# Substitutions in a minibinder against nucleoid-associated protein NIS_0256

The starting design is an 85-residue minibinder that lays its first and third helices against NIS_0256, a nucleoid-associated protein from Campylobacterota.

Target sequence: MFDKMNLGDLGKVFEEIQERAKKLQEEQESKSFIAKSGGGLIKVTANGKGEIIDIEIDDSLLEDKDSLQILLISAINDVLKMVEEDKQRSALSMMTPDIFGQK

Starting design: SDEDAAVLKEMYRIAKGISRSYMVDPESLSVEELEEQIAEGREARRILERIARRPKFRDSAEAVIYLVDAHISITEKELRKRRAA

The two are predicted to dock like this:
Amino acid sequence: MFDKMNLGDLGKVFEEIQERAKKLQEEQESKSFIAKSGGGLIKVTANGKGEIIDIEIDDSLLEDKDSLQILLISAINDVLKMVEEDKQRSALSMMTPDIFGQK
Amino acid sequence: SDEDAAVLKEMYRIAKGISRSYMVDPESLSVEELEEQIAEGREARRILERIARRPKFRDSAEAVIYLVDAHISITEKELRKRRAA
């Protein structure tokens, strides 16, 4: 495998990494993740960048601040976990041995 | 140019190092080793941010930053798990 690479080979490695990263970034921008809590009384949506882009709250919770807070925290934490897991899976898809040589 | 070659070699060193780190199970590492990996990742990120200021290398550097950030996240998750136990 390549322990040393000439400049032409290095350029090709980074062209491949760049292309894979561009593809993954485009996929992240188009992805959305949804988590619900309270049987659906709270619905939180995030994009692949981890930005919360929507929160839906059932009106029945507007009278119950403690329940609203608990369920909102639960849904937000769940959706952030989904985004983090997707980020890890995406990074692994870029890490093929043939780009960096074998371990 | 000689400067461009040095930038490519530095990015390659970082990318190869992070690829090797992904092959290590974070559960097999000590707290100190986890902290060292996070520190190394953050230093690599600073170097790559400097490289990314050059338009010629910006897209490549940002791709490697993506890998570094994801590895830091994995490593921080394991460290938090240890400290909660």

On binder helix 1, Leu8, Met11 and Tyr12 gather around target Phe14, Ala15 and Ser19 meet target Phe100, and Tyr22 rests on target Ala91, Leu92 and Met95. Helix 3 spans two helical stretches of the target: Ser60, Ala63 and Val64 face the target's Phe14 to Gln18, while Tyr66, Leu67, Ser73 and Ile74 face its Glu84 to Met95.

All structures and outcomes here are computed predictions, with no experimental check.

## Trial 1: Y22L/A70I

Variant Y22L/A70I shows a predicted gain in affinity. Leu22 keeps the tyrosine's contacts with target Ala91 and Leu92 but gives up Met95. Where Ala70 only grazed target Ala91, Ile70 sits against both it and Lys87, plausibly filling a gap. Neither substitution can be credited alone, and both enter the working design.

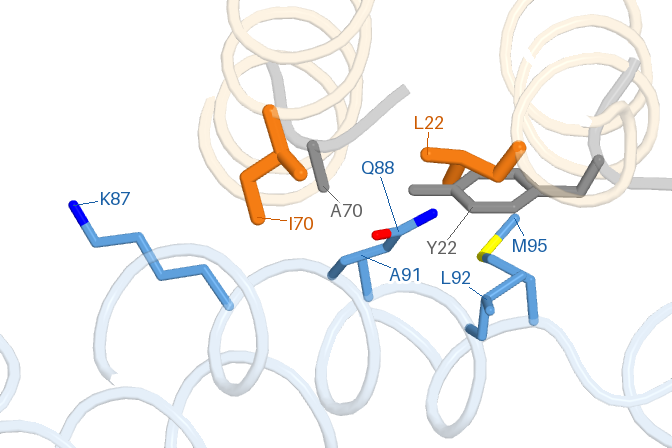
Y22L/A70I, with old side chains in gray, new ones in orange, and target Lys87, Gln88, Ala91, Leu92 and Met95 in blue. These views use one predicted model apiece and draw its polar contacts as dashes; the text counts only contacts that most of the models share.

## Trial 2: L8F

The L8F variant is predicted to bind about as strongly as the working design. On helix 1, the ring keeps leucine's contacts with target Leu10 and Phe14 and adds Leu7, while binder Lys77 loses touch with target Glu84. The extra hydrophobic surface brings no evident benefit, so Leu8 stays.

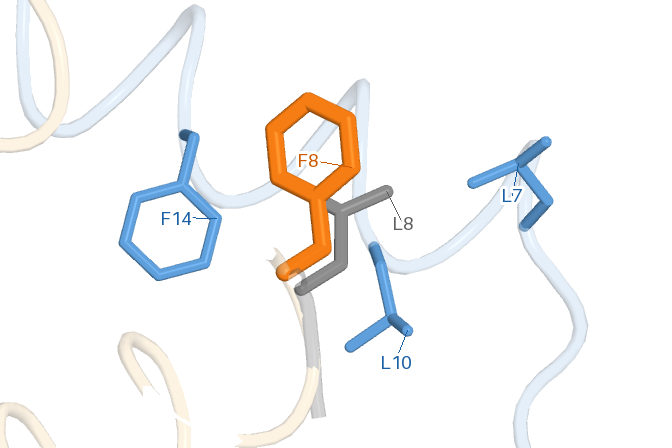
L8F beside target Leu7, Leu10 and Phe14.

## Trial 3: I74H

When I74H is introduced into the working design, predicted binding improves. Both side chains lie against target Gln88 from helix 3, so the contacts do not explain the gain. A polar imidazole may simply be a better neighbour for the glutamine amide than a hydrocarbon is. His74 is kept.

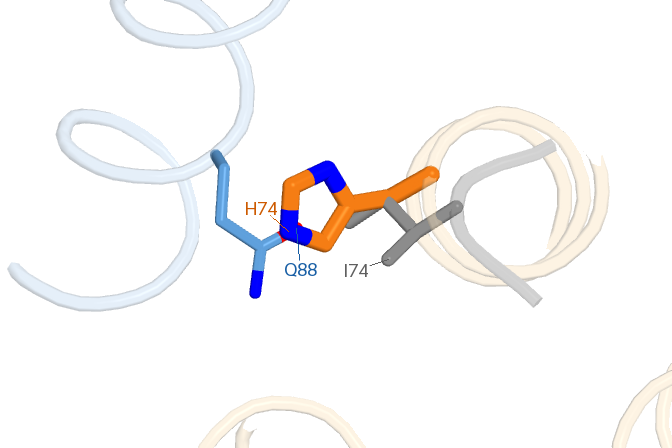
I74H next to target Gln88.

## Trial 4: Y66F

Y66F gives a computed gain in affinity. Tyr66 touched target Gln25 and hydrogen-bonded to Gln28. Without the hydroxyl, Phe66 loses that bond but nestles against both glutamines and target Leu24. Closer nonpolar packing is probably worth more here than a hydrogen bond that water could also supply. Phe66 carries forward.

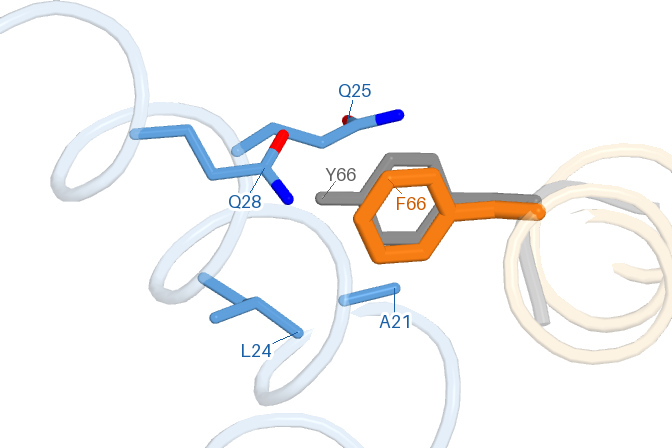
Y66F among target Ala21, Leu24, Gln25 and Gln28.

## Trial 5: H74I

The H74I variant is expected to bind less strongly than the working design. Isoleucine still meets target Gln88, but a backbone hydrogen bond between binder Leu22 and that glutamine disappears. Histidine may help hold the glutamine in position, and it stays.

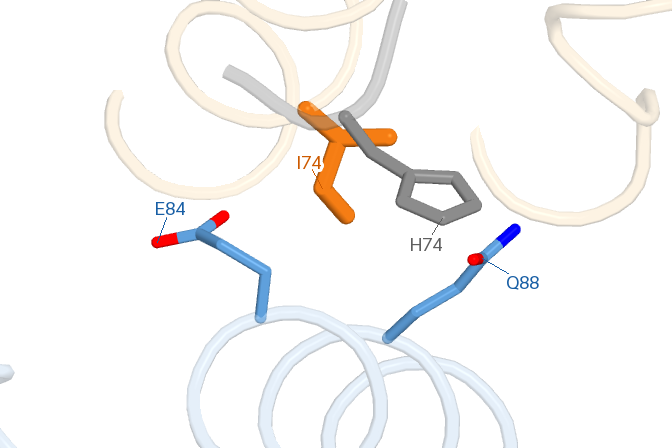
H74I with target Glu84 and Gln88.

## Trial 6: I70E

With I70E in place, modelled binding is greatly weakened. Glutamate reaches target Lys87 and Ala91 just as isoleucine does, but it brings a negative charge close to target Glu84. Repulsion and the cost of stripping water from a carboxylate likely outweigh any attraction to the lysine. The bond from binder Leu22 to target Gln88 also goes. Ile70 is retained.

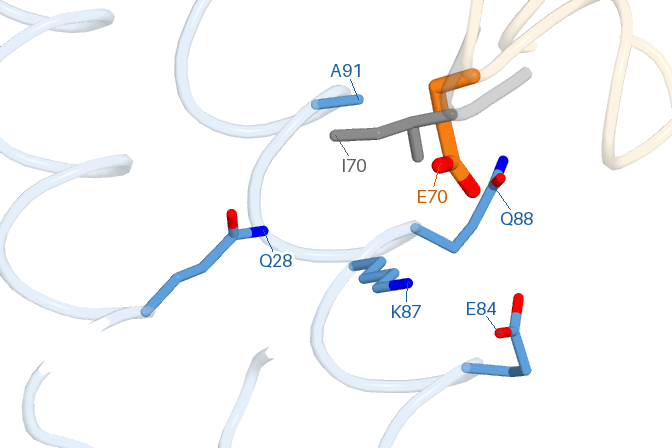
I70E near target Glu84, Lys87, Gln88 and Ala91.

## Trial 7: I70F

Variant I70F shows a large predicted loss in affinity. It cannot be placed reliably on the target, so there are no new contacts to read. A rigid ring may be too bulky for the space that isoleucine occupies beside target Lys87 and Ala91. The working design keeps Ile70.

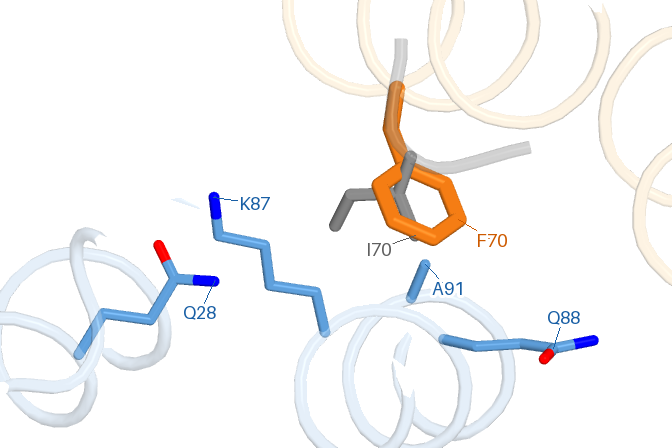
I70F with target Gln28, Lys87, Gln88 and Ala91.

## Trial 8: S19A/L67F

The S19A/L67F variant is predicted to bind more strongly than the working design. Ala19 gives up serine's hydrogen bond to the backbone of target Met95 but stays against that residue and Phe100.

Leu67 touched target Ala91, Met94 and Met95. Phe67 keeps these and extends to target Ile17, Arg20 and Ala21, bridging the two helical stretches, and binder Phe66 now reaches Ala21 too. That bridge is a plausible source of the gain, although this trial cannot separate the substitutions. Both are adopted.

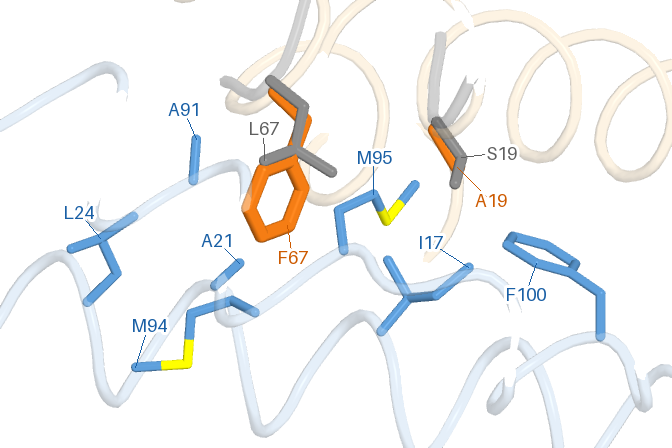
S19A/L67F amid target Ile17, Ala21, Ala91, Met94, Met95 and Phe100.

## Trial 9: K16R/A19R

Introducing K16R/A19R leaves predicted binding essentially unchanged. On helix 1, Arg16 leans on target Phe100 as lysine did. Arg19 keeps alanine's contacts, adds target Thr96 and Pro97, and hydrogen-bonds to the Met95 backbone, while binder Met23 loses Pro97. The cost of ordering a long side chain may cancel the additions. Neither substitution is kept.

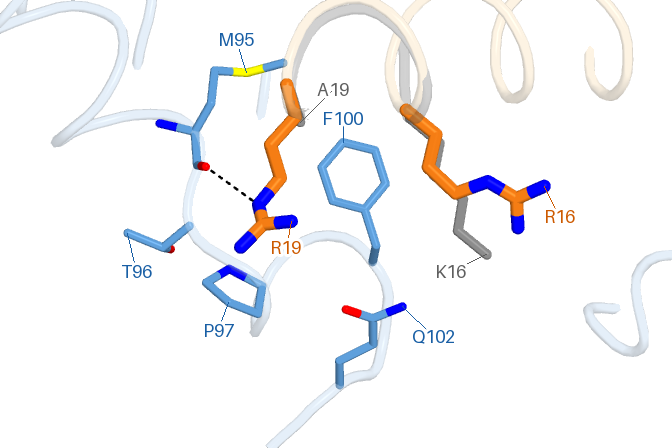
K16R/A19R alongside target Met95, Thr96, Pro97 and Phe100.

## Trial 10: H74I

H74I, now in a design carrying Ala19 and Phe67, gives a computed loss in affinity. Contact with target Gln88 survives, but this position's backbone hydrogen bond with target Glu84 is lost, and so again is the bond between binder Leu22 and Gln88. This supports the idea that histidine steadies the local polar contacts, and His74 remains.

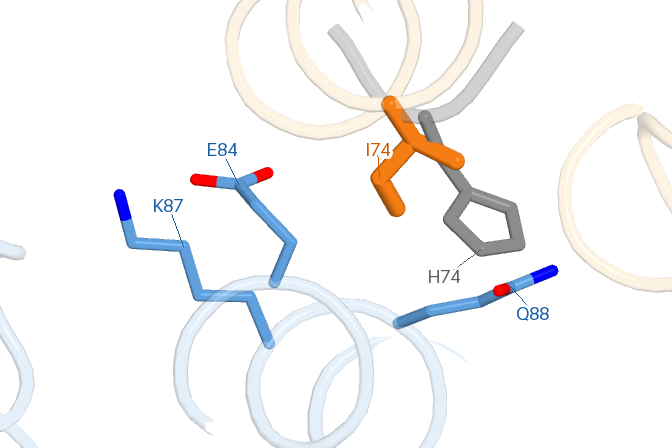
H74I beside target Glu84, Lys87 and Gln88.

## Trial 11: D59L/F67L

The D59L/F67L variant is expected to bind less strongly than the working design. On helix 3, Leu59 settles against target Gln18, which aspartate hardly reached. Leu67, however, falls short of target Ile17, Arg20 and Ala21. The broken bridge is the likelier cause, though the two effects are mixed here. Both substitutions are dropped.

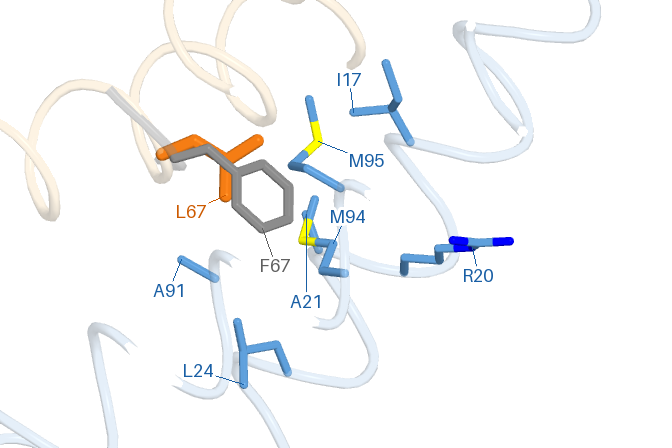
F67L among target Ile17, Arg20, Ala21, Ala91, Met94 and Met95.

## Trial 12: A5Y/K9I

When A5Y/K9I is introduced, modelled binding is essentially unchanged. Early in helix 1, Tyr5 trades alanine's contact with target Leu7 for Lys4, Met5, Asn6 and Leu10, including a hydrogen bond to the target's Met5 backbone. Ile9 meets target Leu10 more fully than lysine did. This end of the target may be too flexible to reward added contact, and neither substitution is carried forward.

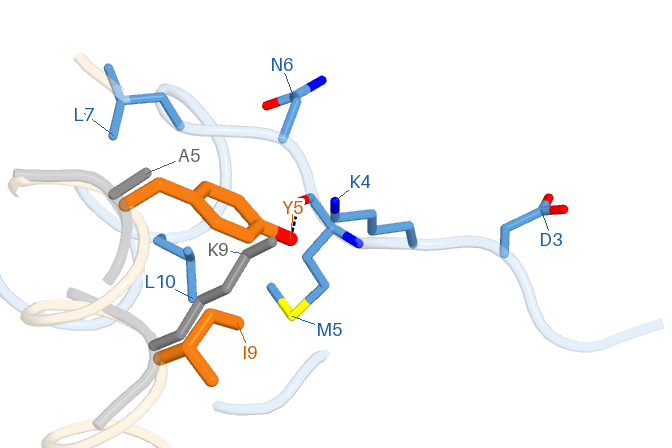
A5Y/K9I near target Lys4, Met5, Asn6, Leu7 and Leu10.

## Trial 13: F67L

F67L on its own shows a predicted loss in affinity. Leucine holds target Ala91, Met94 and Met95 but lets go of Ile17, Arg20 and Ala21, and binder Phe66 loses Ala21 as well. This isolates position 67: the phenylalanine contributes in its own right, probably by spanning both stretches of the target. Phe67 stays.

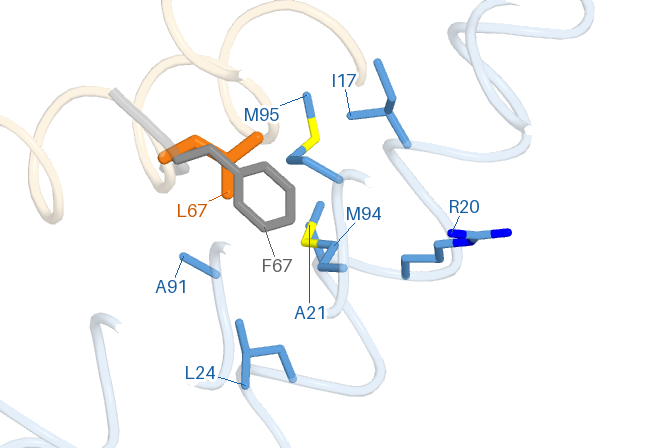
F67L with target Ile17, Arg20, Ala21, Leu24, Ala91, Met94 and Met95.

## Trial 14: A5W/A15L

The A5W/A15L variant is computed to bind about as strongly as the working design. Trp5 adds target Asn6 and Leu10 to alanine's Leu7 contact, and Leu15 adds target Ile17 and Met95 to Phe100. Binder Phe67 meanwhile loses Ile17, so some packing may merely be redistributed. Both alanines are retained.

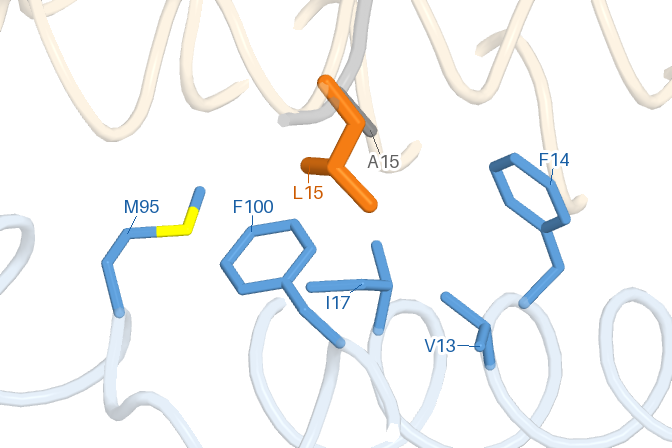
A15L facing target Val13, Phe14, Ile17, Met95 and Phe100.

## Trial 15: A63L

Putting A63L into the working design sharply weakens predicted binding. Ala63 sits against target Ile17 and Gln18, and the leucine variant yields no dependable bound arrangement. A reasonable inference is that helix 3 passes too close to the target here to fit a leucine. Ala63 is kept.

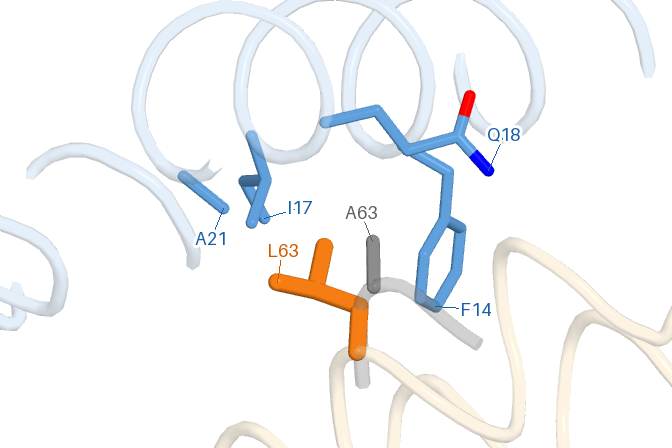
A63L with target Phe14, Ile17, Gln18 and Ala21.

## Trial 16: A19L/F66H

Variant A19L/F66H gives a large computed loss in affinity. Ala19 lay against target Met95 and Phe100, and Phe66 against target Ala21, Leu24 and Gln25, but where their replacements sit is uncertain. Position 19 accepted arginine earlier, so size alone is a weak explanation. Leucine's branching or histidine's polarity could be responsible, and both are discarded.

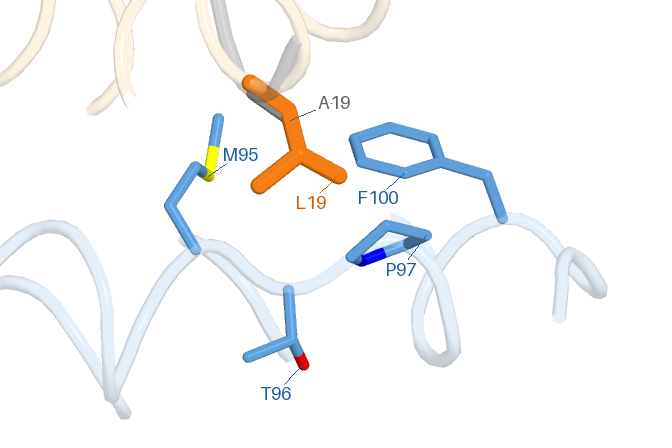
A19L laid onto the earlier design's pose, beside target Met95, Thr96, Pro97 and Phe100.

## Trial 17: A5V/S60E

The A5V/S60E variant is predicted to bind about as well as the working design. Val5 touches target Leu7 as alanine did. Glu60 stays against target Phe14 but lacks serine's hydrogen bond to Gln18, which suggests that this bond is dispensable. The working design does not change.

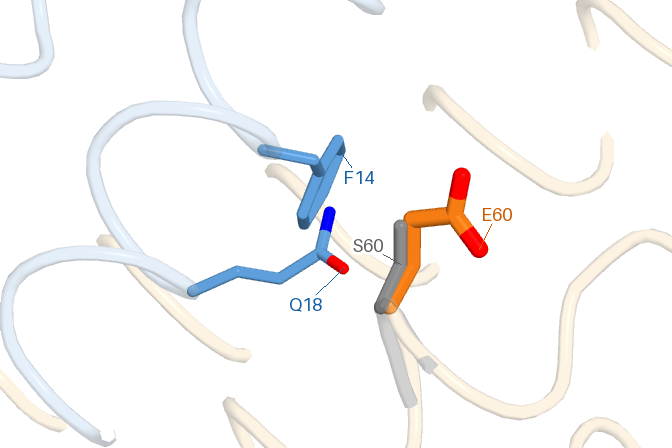
S60E next to target Phe14 and Gln18.

## Trial 18: L22A

When L22A is introduced, modelled binding is weakened. In the working design, Leu22 covers target Ala91 and Met95 and makes a backbone hydrogen bond with Gln88. Alanine only brushes target Gln88 and Leu92, and binder Met23 loses Leu92. A methyl group appears too small for this hydrophobic patch, so Leu22 stays.

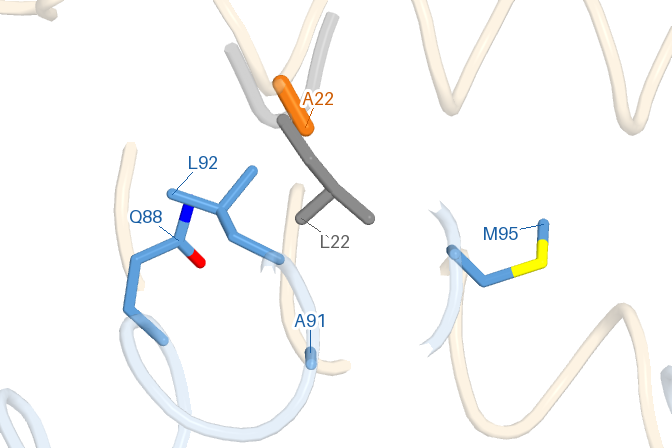
L22A with target Gln88, Ala91, Leu92 and Met95.

## Trial 19: L8M/F67Q

L8M/F67Q shows a large predicted loss in affinity. Met8 keeps target Leu10 and exchanges Phe14 for Leu7. Of the broad surface that Phe67 covered, Gln67 retains only target Met95. A polar amide in that mostly hydrophobic site is the likelier culprit, although L8M may contribute. Neither is kept.

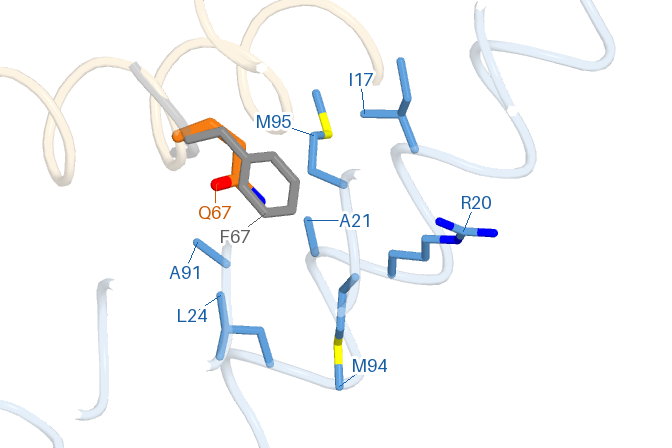
F67Q amid target Ile17, Arg20, Ala21, Ala91, Met94 and Met95.

## The design with S19A/Y22L/Y66F/L67F/A70I/I74H

The best design overall is the one reached in trial 8. It is predicted to bind far more strongly than the starting design, and its interface is modelled with confidence.

Final design: SDEDAAVLKEMYRIAKGIARSLMVDPESLSVEELEEQIAEGREARRILERIARRPKFRDSAEAVIFFVDIHISHTEKELRKRRAA

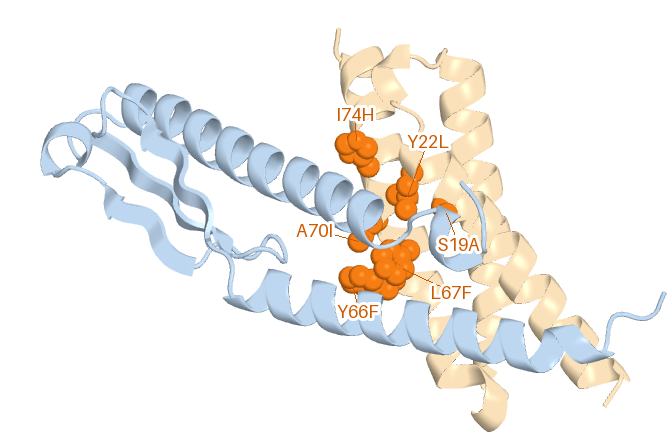
The whole final complex, with the target in pale blue, the binder in pale orange and the side chains that differ from the start as orange spheres.

## What this target wants from a binder

The predictions favor a closely fitted hydrophobic face on binder helix 3. Phe67 bridges the target's Ile17 to Ala21 and Ala91 to Met95 stretches, which leucine cannot do, and phenylalanine is preferred to tyrosine at position 66, beside target Leu24. Around these rings, the favored residues are a small alanine at 63, an aliphatic isoleucine at 70 and a polar histidine at 74, facing target Gln88.

On helix 1, the predictions favor a hydrophobic side chain of leucine's size at 22. Alanine serves at 19, though its own contribution is never isolated. Larger side chains at 5, 8 and 15 add contacts without a predicted benefit.

The changes to avoid are leucine at 63, a ring or a negative charge at 70, isoleucine at 74, and smaller side chains at 22 or 67. Histidine at 66 and glutamine at 67 also look unfavorable, although each appears only alongside another substitution.